# Nanobody replacements against a Lachnospiraceae AAA+ ATPase domain-containing protein

Target (possibly a single domain of the protein): MFSEPVVMDELHSIHTSFVLNFYFQNNITFLMGDSGIGKSFIYSILQETSVEDERIICINYLDVHKNIFYIIQNAKKKLVIIDNADSLLTDEMRKWIAFDRDNQYLIIGRNPSNLMLTKENLFELIRKEESGIISFSIKNIFD

Starting nanobody, numbered sequentially: DVQLVESGGGLVQPGGSLRLSCAASESISDFAYVAWYRQGPGEQRELVAVITSFGFMEYADSVKGRFTISRDNAKNMVYLLMSNLRPEDTAVYYCNRHSDGPWGQGTQVTVSS

Predicted starting complex, target first:
């Protein structure tokens, strides 16, 4: 189930010597993550970006005591960034997200099941270092 | 520092089968995914199959229905079962947990009559 991004095509953020340059191809981007530090670091930068960009909502394991499903269901025209998706997203939430046409998603986890995704939604984080600047981008794992 | 070592390649006739093996130096349950890639003569490396730590699997269109990726966590192995092989499947096959390397030596698969 693919659709064009409904909130933003590009996300650019600068945090000290780190640069994020994400180009979204679909309304749901599933960022395949190891359990390593890189994905949590990216989430931290995006969370800081959300303070200055009201289009962005960030959810991770620290929000487990909130009604996360209610937050998602009531979001309108938001890029919803979800870290720790394997533990936070129930099958019911995944089905909702799969059919949500009002919001855009960046989902970080290891299990893309039950989101009605295809290979076109599966991305990996790419880290490059040039001239002392570390940049992060996303790339479809089949490209 | 993780090492992934490919094996199981060989010469096979069209329509034949081979099973490739990917041996990991540490637990594969810690990886988000393991993927098989291939690079034919004069071609760019392409991903052919991926398996995630939760068992989600996807395939390139060119191999879908003919190739099966699988994993054995107890042995730290990932396999690629290739069936109904065609000459265009001729390539060096690599396994990796990330698309930009580093790459091992790979294992050569040659499909010819």
């Amino acid at each position: 189930m693919f659709s064009e991004p409904v909130v933003m095509d590009e996300l650019h953020s600068i945090h000290t010597s780190f640069v994020l340059n994400f180009y979204f191809q679909n309304n749901i981007t599933f960022l395949m993550g190891d359990s390593g530090i890189g994905k949590s670091f990216i989430y931290s930068i995006l969370q800081e970006t959300s303070v200055e960009d009201e289009r962005i909502i960030c959810i991770n394991y620290l929000d487990v005591h909130k009604n996360i499903f209610y937050i998602i269901q009531n979001a309108k025209k938001k890029l919803v960034i979800i870290d720790n998706a394997d533990s936070l997203l129930t099958d019911e939430m995944r089905k909702w997200i799969a059919f949500d046409r009002d919001n855009q998603y960046l989902i970080i986890g290891r299990n893309p099941s039950n989101l009605m995704l295809t290979k076109e939604n599966l991305f990996e984080l790419i880290r490059k270092e040039e001239s002392g600047i570390i940049s992060f981008s996303i790339k479809n794992i089949f490209d | 520092d993780v090492q992934l070592v490919e094996s199981g390649g060989g010469l096979v006739q069209p329509g034949g089968s081979l099973r490739l093996s990917c041996a990991a130096s540490e637990s594969i349950s810690d990886f988000a995914y393991v993927a098989w890639y291939r690079q034919g003569p004069g071609e760019q490396r392409e991903l052919v199959a991926v398996i995630t730590s939760f068992g989600f699997m996807e395939y390139a269109d060119s191999v879908k229905g003919r190739f099966t990726i699988s994993r054995d966590n107890a042995k730290n192995m990932v396999y690629l079962l290739m069936s109904n092989l065609r000459p265009e499947d001729t390539a060096v096959y690599y396994c990796n947990r990330h698309s930009d390397g580093p790459w091992g030596q790979g294992t050569q698969v040659t499909v010819s009559s």

All structures and binding outcomes described here were computed, and none was measured.

## Contacts across the three CDRs

Step 1, Y59D/R97Q, made the nanobody less likely to bind, by the model. R97 in CDR3 had formed a salt bridge with target D34, whereas the neutral glutamine found no lasting partner. CDR2 position 59 only grazed target K119 and F142 with either side chain. The lost charge pair was a plausible cause, although the replacements were not separated. The starting design remained the parent.

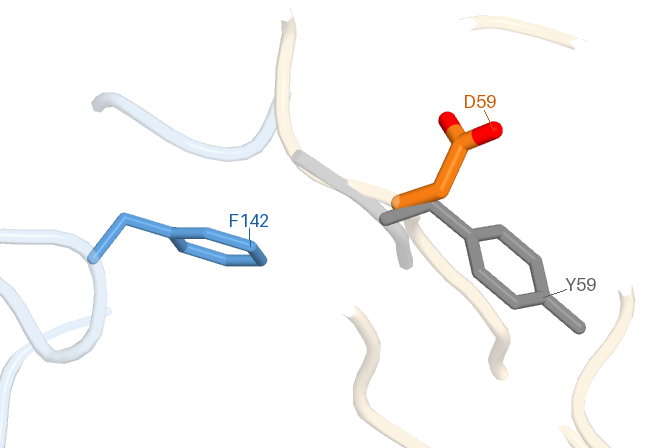
Y59D near target F142, with the old side chain in gray, the new one in orange and target residues in blue. In every panel, a dashed line is a polar contact in that particular model; the discussion ignores those that don't recur across predictions.

In step 2, the model rated Y33Q/E58A more likely to bind. Y33 in CDR1 had rested against target M32 and hydrogen-bonded to E124; Q33 instead lay against target G33 and hydrogen-bonded to its backbone. In CDR2, A58 kept the glutamate's contact with target F142 but not with K119. Binder S29 and V50 also lost contacts. Glutamine may have suited the exposed loop backbone, and alanine the aromatic ring, but neither could be credited alone. This variant became the parent.

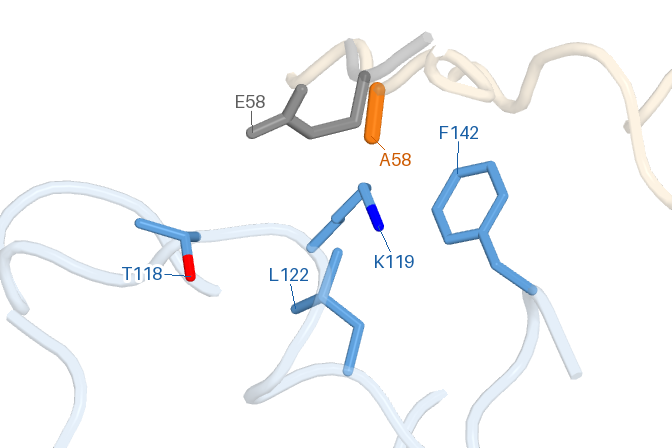
E58A among target T118, K119, L122 and F142.

F56I/Y59N, in step 3, was much less likely to bind by the model. F56 in CDR2 had packed against target P112 and L122, while Y59 lay at the margin. The variant had no reliable docked arrangement, so its contacts could not be read. Isoleucine, though hydrophobic, may have been a poor substitute for a flat ring.

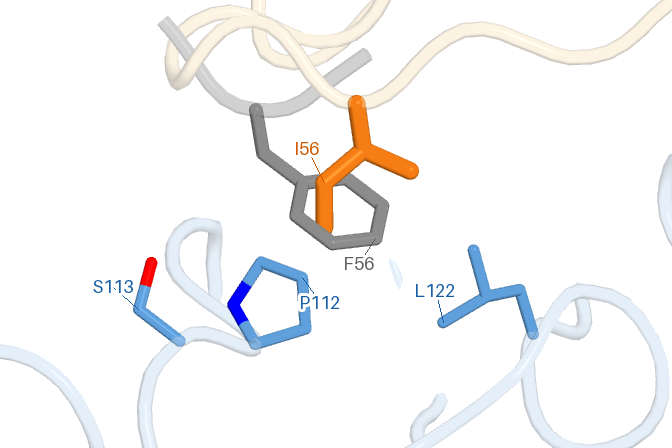
F56I with target P112, S113 and L122.

## CDR3 and the target's M32–I37 loop

Step 4 introduced S99G/D100S into CDR3, and the modelled likelihood of binding fell sharply. Glycine lacked the hydroxyl with which S99 had hydrogen-bonded to target E124, and position 100 made no persistent contact before or after. Elsewhere, binder D61 came close to the like-charged target E120, and binder A32 and F54 lost some packing. The missing hydrogen bond and a more flexible loop could both have contributed.

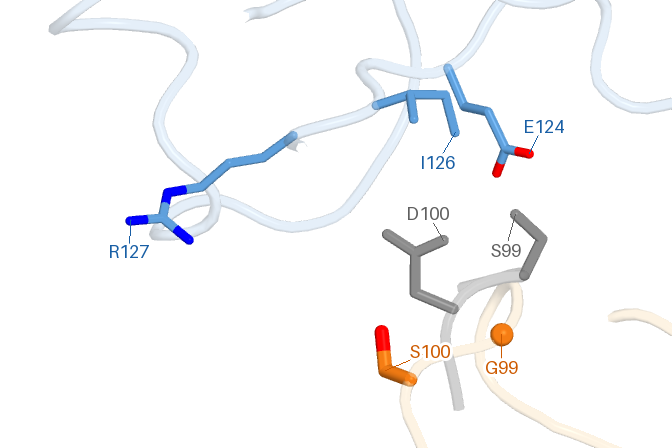
S99G/D100S near target E124, I126 and R127.

With H98Y in step 5, the model judged binding less likely. The histidine had touched target I37, but the tyrosine lay against D34, and binder A32 lost its contact with target G33. The larger ring may have fitted this loop less well, though the contacts gave no clear explanation.

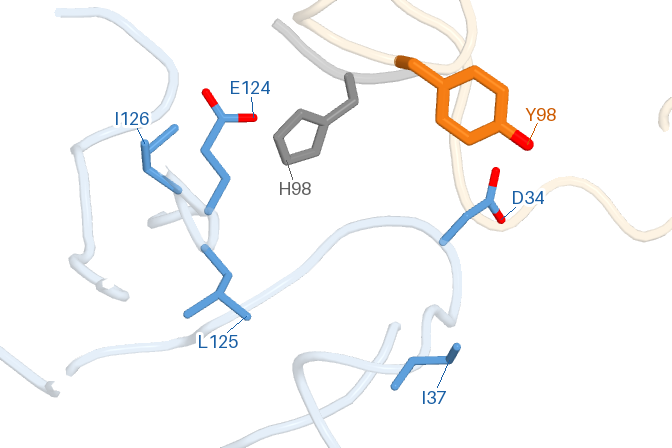
H98Y among target D34, I37, E124, L125 and I126.

Step 6, Q33L, also left the nanobody less likely to bind in the model. Leucine packed against target M32 but could not reproduce the glutamine's hydrogen bond to the G33 backbone. Added packing by binder V50, T52 and F56 did not compensate, and binder F54 lost contact with target D86. The result suggested that a polar bond mattered more at position 33 than hydrophobic contact.

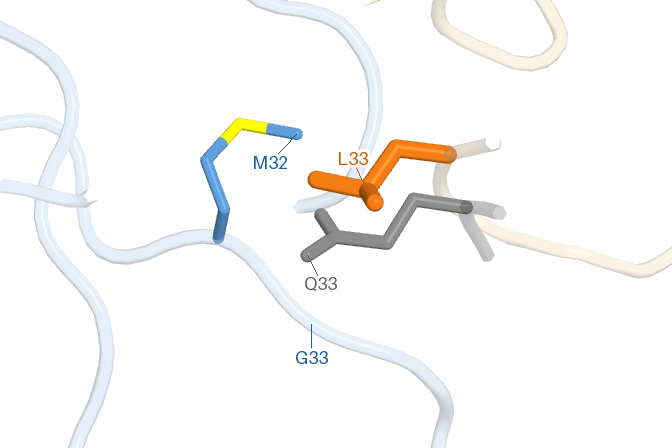
Q33L beside target M32 and G33.

H98P/S99R followed in step 7 and was, by the model, far less likely to bind. Proline gave up the contact with target I37. Arginine replaced the serine's hydrogen bond to target E124 with glancing contacts at M32, G33, D34 and E124, forming no salt bridge despite the nearby acids. Proline may also have distorted CDR3, so the cause remained unresolved.

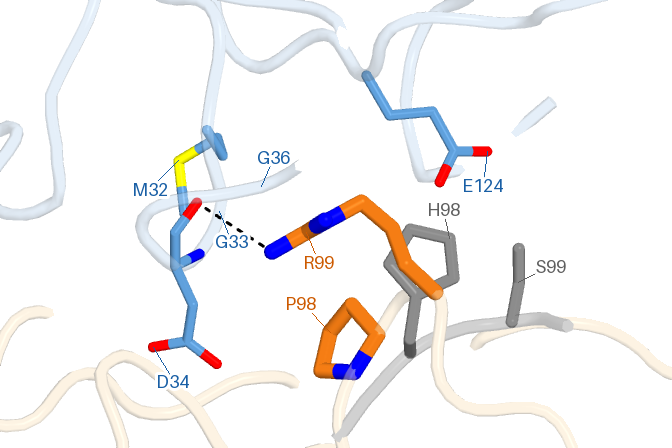
H98P/S99R near target M32, G33, D34 and E124, with the old binder laid onto the new pose.

## Binder positions 32, 56 and 59

In step 8, A32M/Y59R was much less likely to bind according to the model. A32 in CDR1 had nestled against target G33, D34 and R110, with a backbone hydrogen bond to D34. No dependable pose emerged for the variant. Methionine may have been too long for a site where the two chains approached so closely.

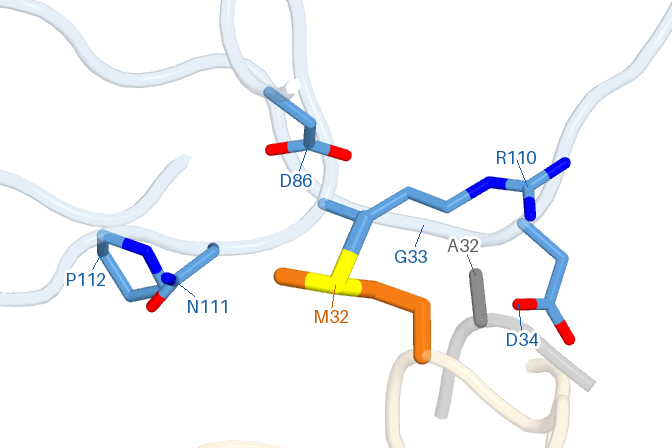
A32M with target G33, D34, D86 and R110.

Step 9, F56M/Y59R, likewise made binding far less likely by the model, which could not place the nanobody with confidence. A flexible methionine may have failed to match the phenylalanine's packing on target P112 and L122, although the accompanying arginine confounded the comparison.

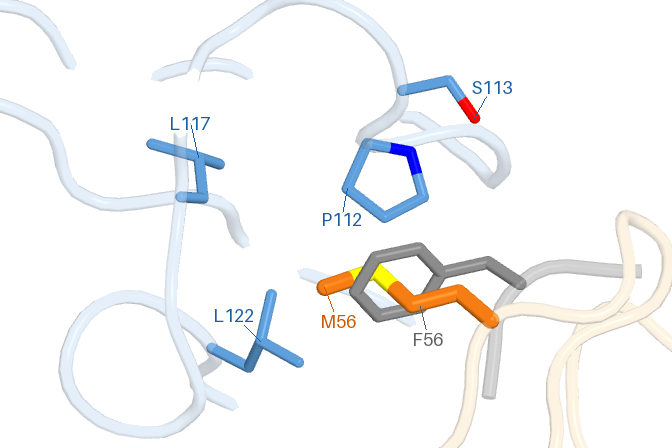
F56M with target P112, S113, L117 and L122.

Y59R alone, in step 10, was rated less likely to bind than the parent. Arginine brushed target K119 and F142 just as tyrosine had, so the contacts did not explain the decline. Because this variant kept a defined pose, A32M and F56M probably accounted for the additional losses in steps 8 and 9.

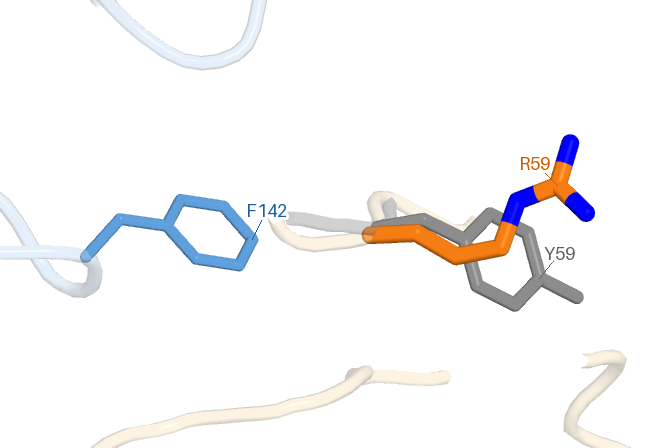
Y59R near target F142.

## CDR2, its neighbors and the target's R110–S113 loop

Step 11 combined T52G/F54P in CDR2 and lowered the modelled likelihood of binding. T52 had lightly touched target M32 and R110, and F54 had packed against D86, R110 and N111. Neither new residue held a contact, and fresh packing by binder Q33, F56 and H98 did not make up the difference. Glycine and proline may also have changed the shape of the loop.

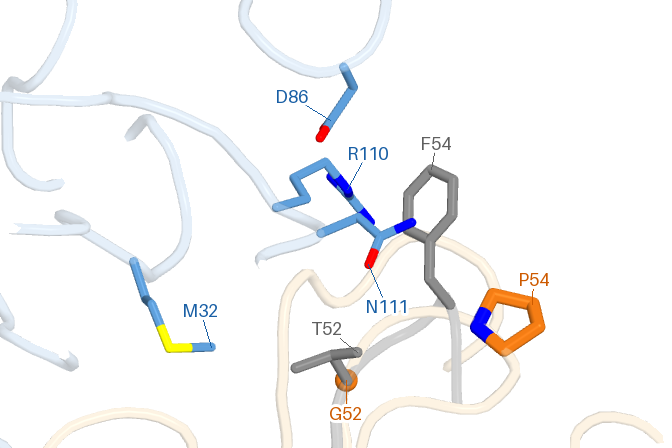
T52G/F54P near target M32, D86, R110 and N111.

The model found Q33F/H98L, in step 12, less likely to bind. Like leucine before it, phenylalanine at position 33 traded the hydrogen bond to target G33 for packing on M32. Position 98 moved from target I37 to I141. The outcome agreed with a preference for glutamine at 33 without isolating it.

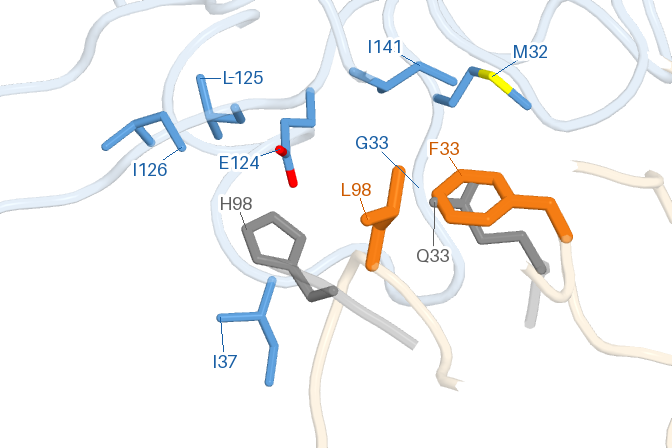
Q33F/H98L among target M32, G33, I37 and I141.

Step 13, S53E, made the nanobody more likely to bind, by the model. The CDR2 serine had scarcely reached target R110, whereas the longer, negatively charged glutamate formed a salt bridge with it. This pairing probably explained the gain, which came even though binder F54 lost contact with target D86. S53E was carried into the new parent.

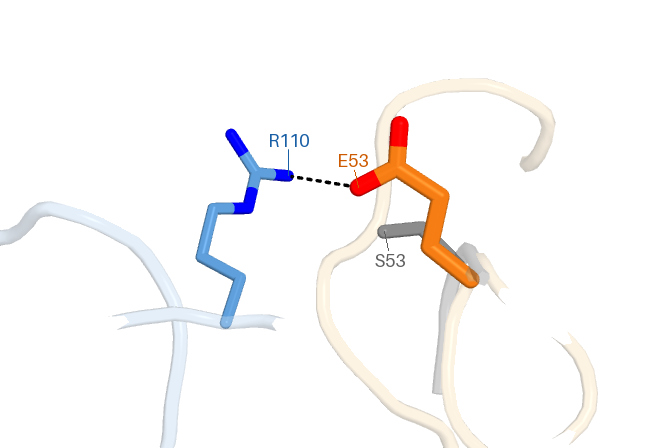
S53E beside target R110.

For F31Y/F56I in step 14, the model indicated that binding was much less likely. F31 in CDR1 had only skimmed target D34 and R110, while F56 had covered P112 and L122. Once again no trustworthy pose was obtained. F56I, shared with step 3, was the stronger suspect, although it was never tested alone.

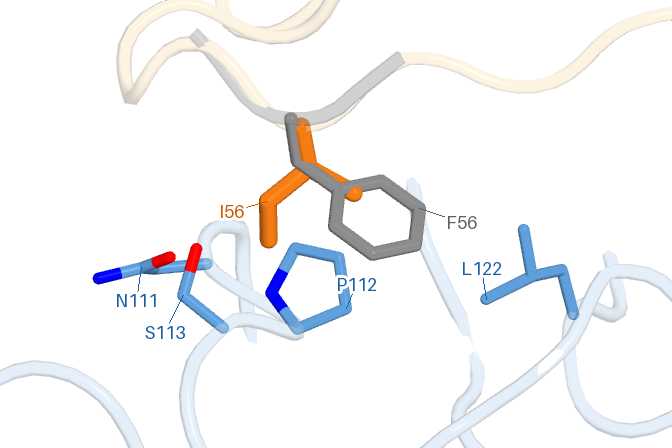
F56I with target N111, P112, S113 and L122, with the variant laid onto the earlier design's pose.

In step 15, F54D was more likely to bind by the model. The phenylalanine had lain against target R110 and N111. Aspartate kept the N111 contact and added a backbone hydrogen bond to N111 and a hydrogen bond to S113, while binder A32 lost its packing on target G33. This polar stretch appeared to favor a hydrogen-bonding partner over a ring, and unlike proline in step 11, aspartate stayed engaged with it. The variant became the parent.

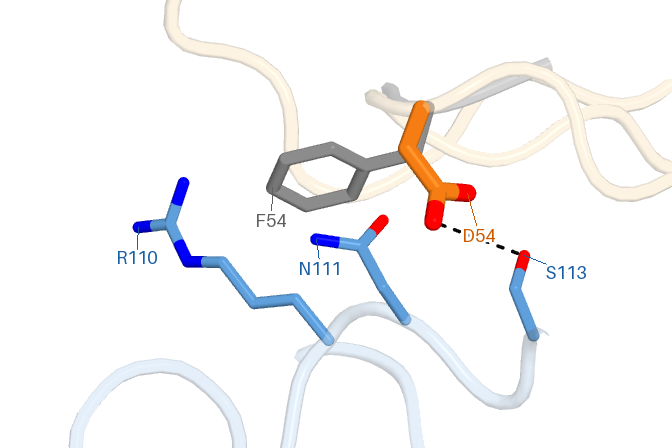
F54D with target R110, N111 and S113.

Step 16, F56S, left the nanobody far less likely to bind in the model, with no credible pose. The small, polar serine could hardly replace a ring against target P112 and L122. As a lone replacement, it showed that changing position 56 sufficed to undo the predicted interface, consistent with the isoleucine and methionine variants.

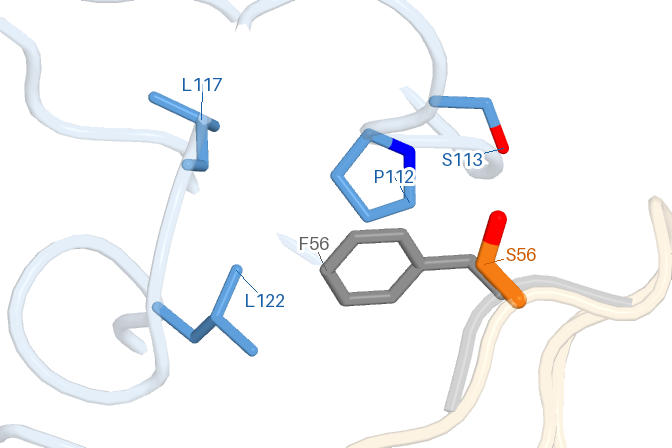
F56S with target P112, S113, L117 and L122, with the variant laid onto the earlier design's pose.

## The interface as a whole

The best design carried Y33Q/S53E/F54D/E58A. By the model, it was far more likely to bind than the starting nanobody, and its interface was predicted with confidence.

Final nanobody: DVQLVESGGGLVQPGGSLRLSCAASESISDFAQVAWYRQGPGEQRELVAVITEDGFMAYADSVKGRFTISRDNAKNMVYLLMSNLRPEDTAVYYCNRHSDGPWGQGTQVTVSS

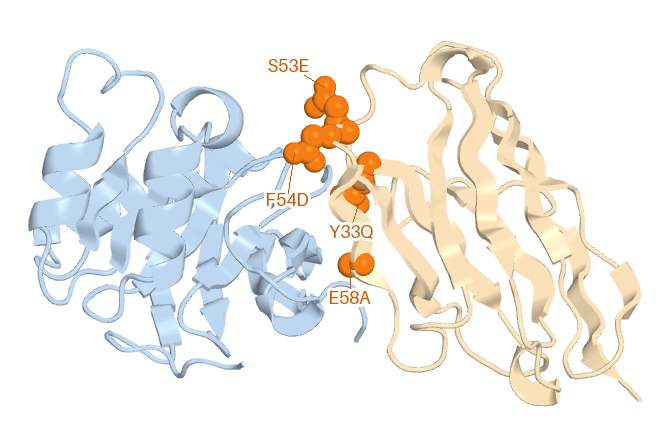
The final complex, with the target in pale blue, the binder in pale orange and side chains that differ from the start as orange spheres.

The predictions favored a hydrophobic anchor flanked by well-matched polar contacts. The clearest requirement was phenylalanine at binder position 56, against target P112 and L122. Beside it, acidic residues suited the target loop: binder E53 paired with R110 and hydrogen-bonded to N111, and binder D54 bonded to N111 and S113. At the target's G33–D34 segment, the model preferred glutamine at binder position 33 and, apparently, a small alanine at 32.

Other contacts were supported less directly. Binder R97 paired with target D34, and binder S99 hydrogen-bonded to E124, but neither was replaced alone. Binder L47, A58 and A60 offered nonpolar surface to target F142, and binder D61 paired with K119 despite lying near the acidic E120. Histidine at 98 and tyrosine at 59 outperformed the alternatives tried, for reasons the contacts left unclear; in the final design H98 itself lay against target D34.

The predictions argued against removing the ring at 56, adding bulk at 32 or placing a hydrophobic side chain at 33. Every variant that introduced glycine or proline into CDR2 or CDR3 was also disfavored.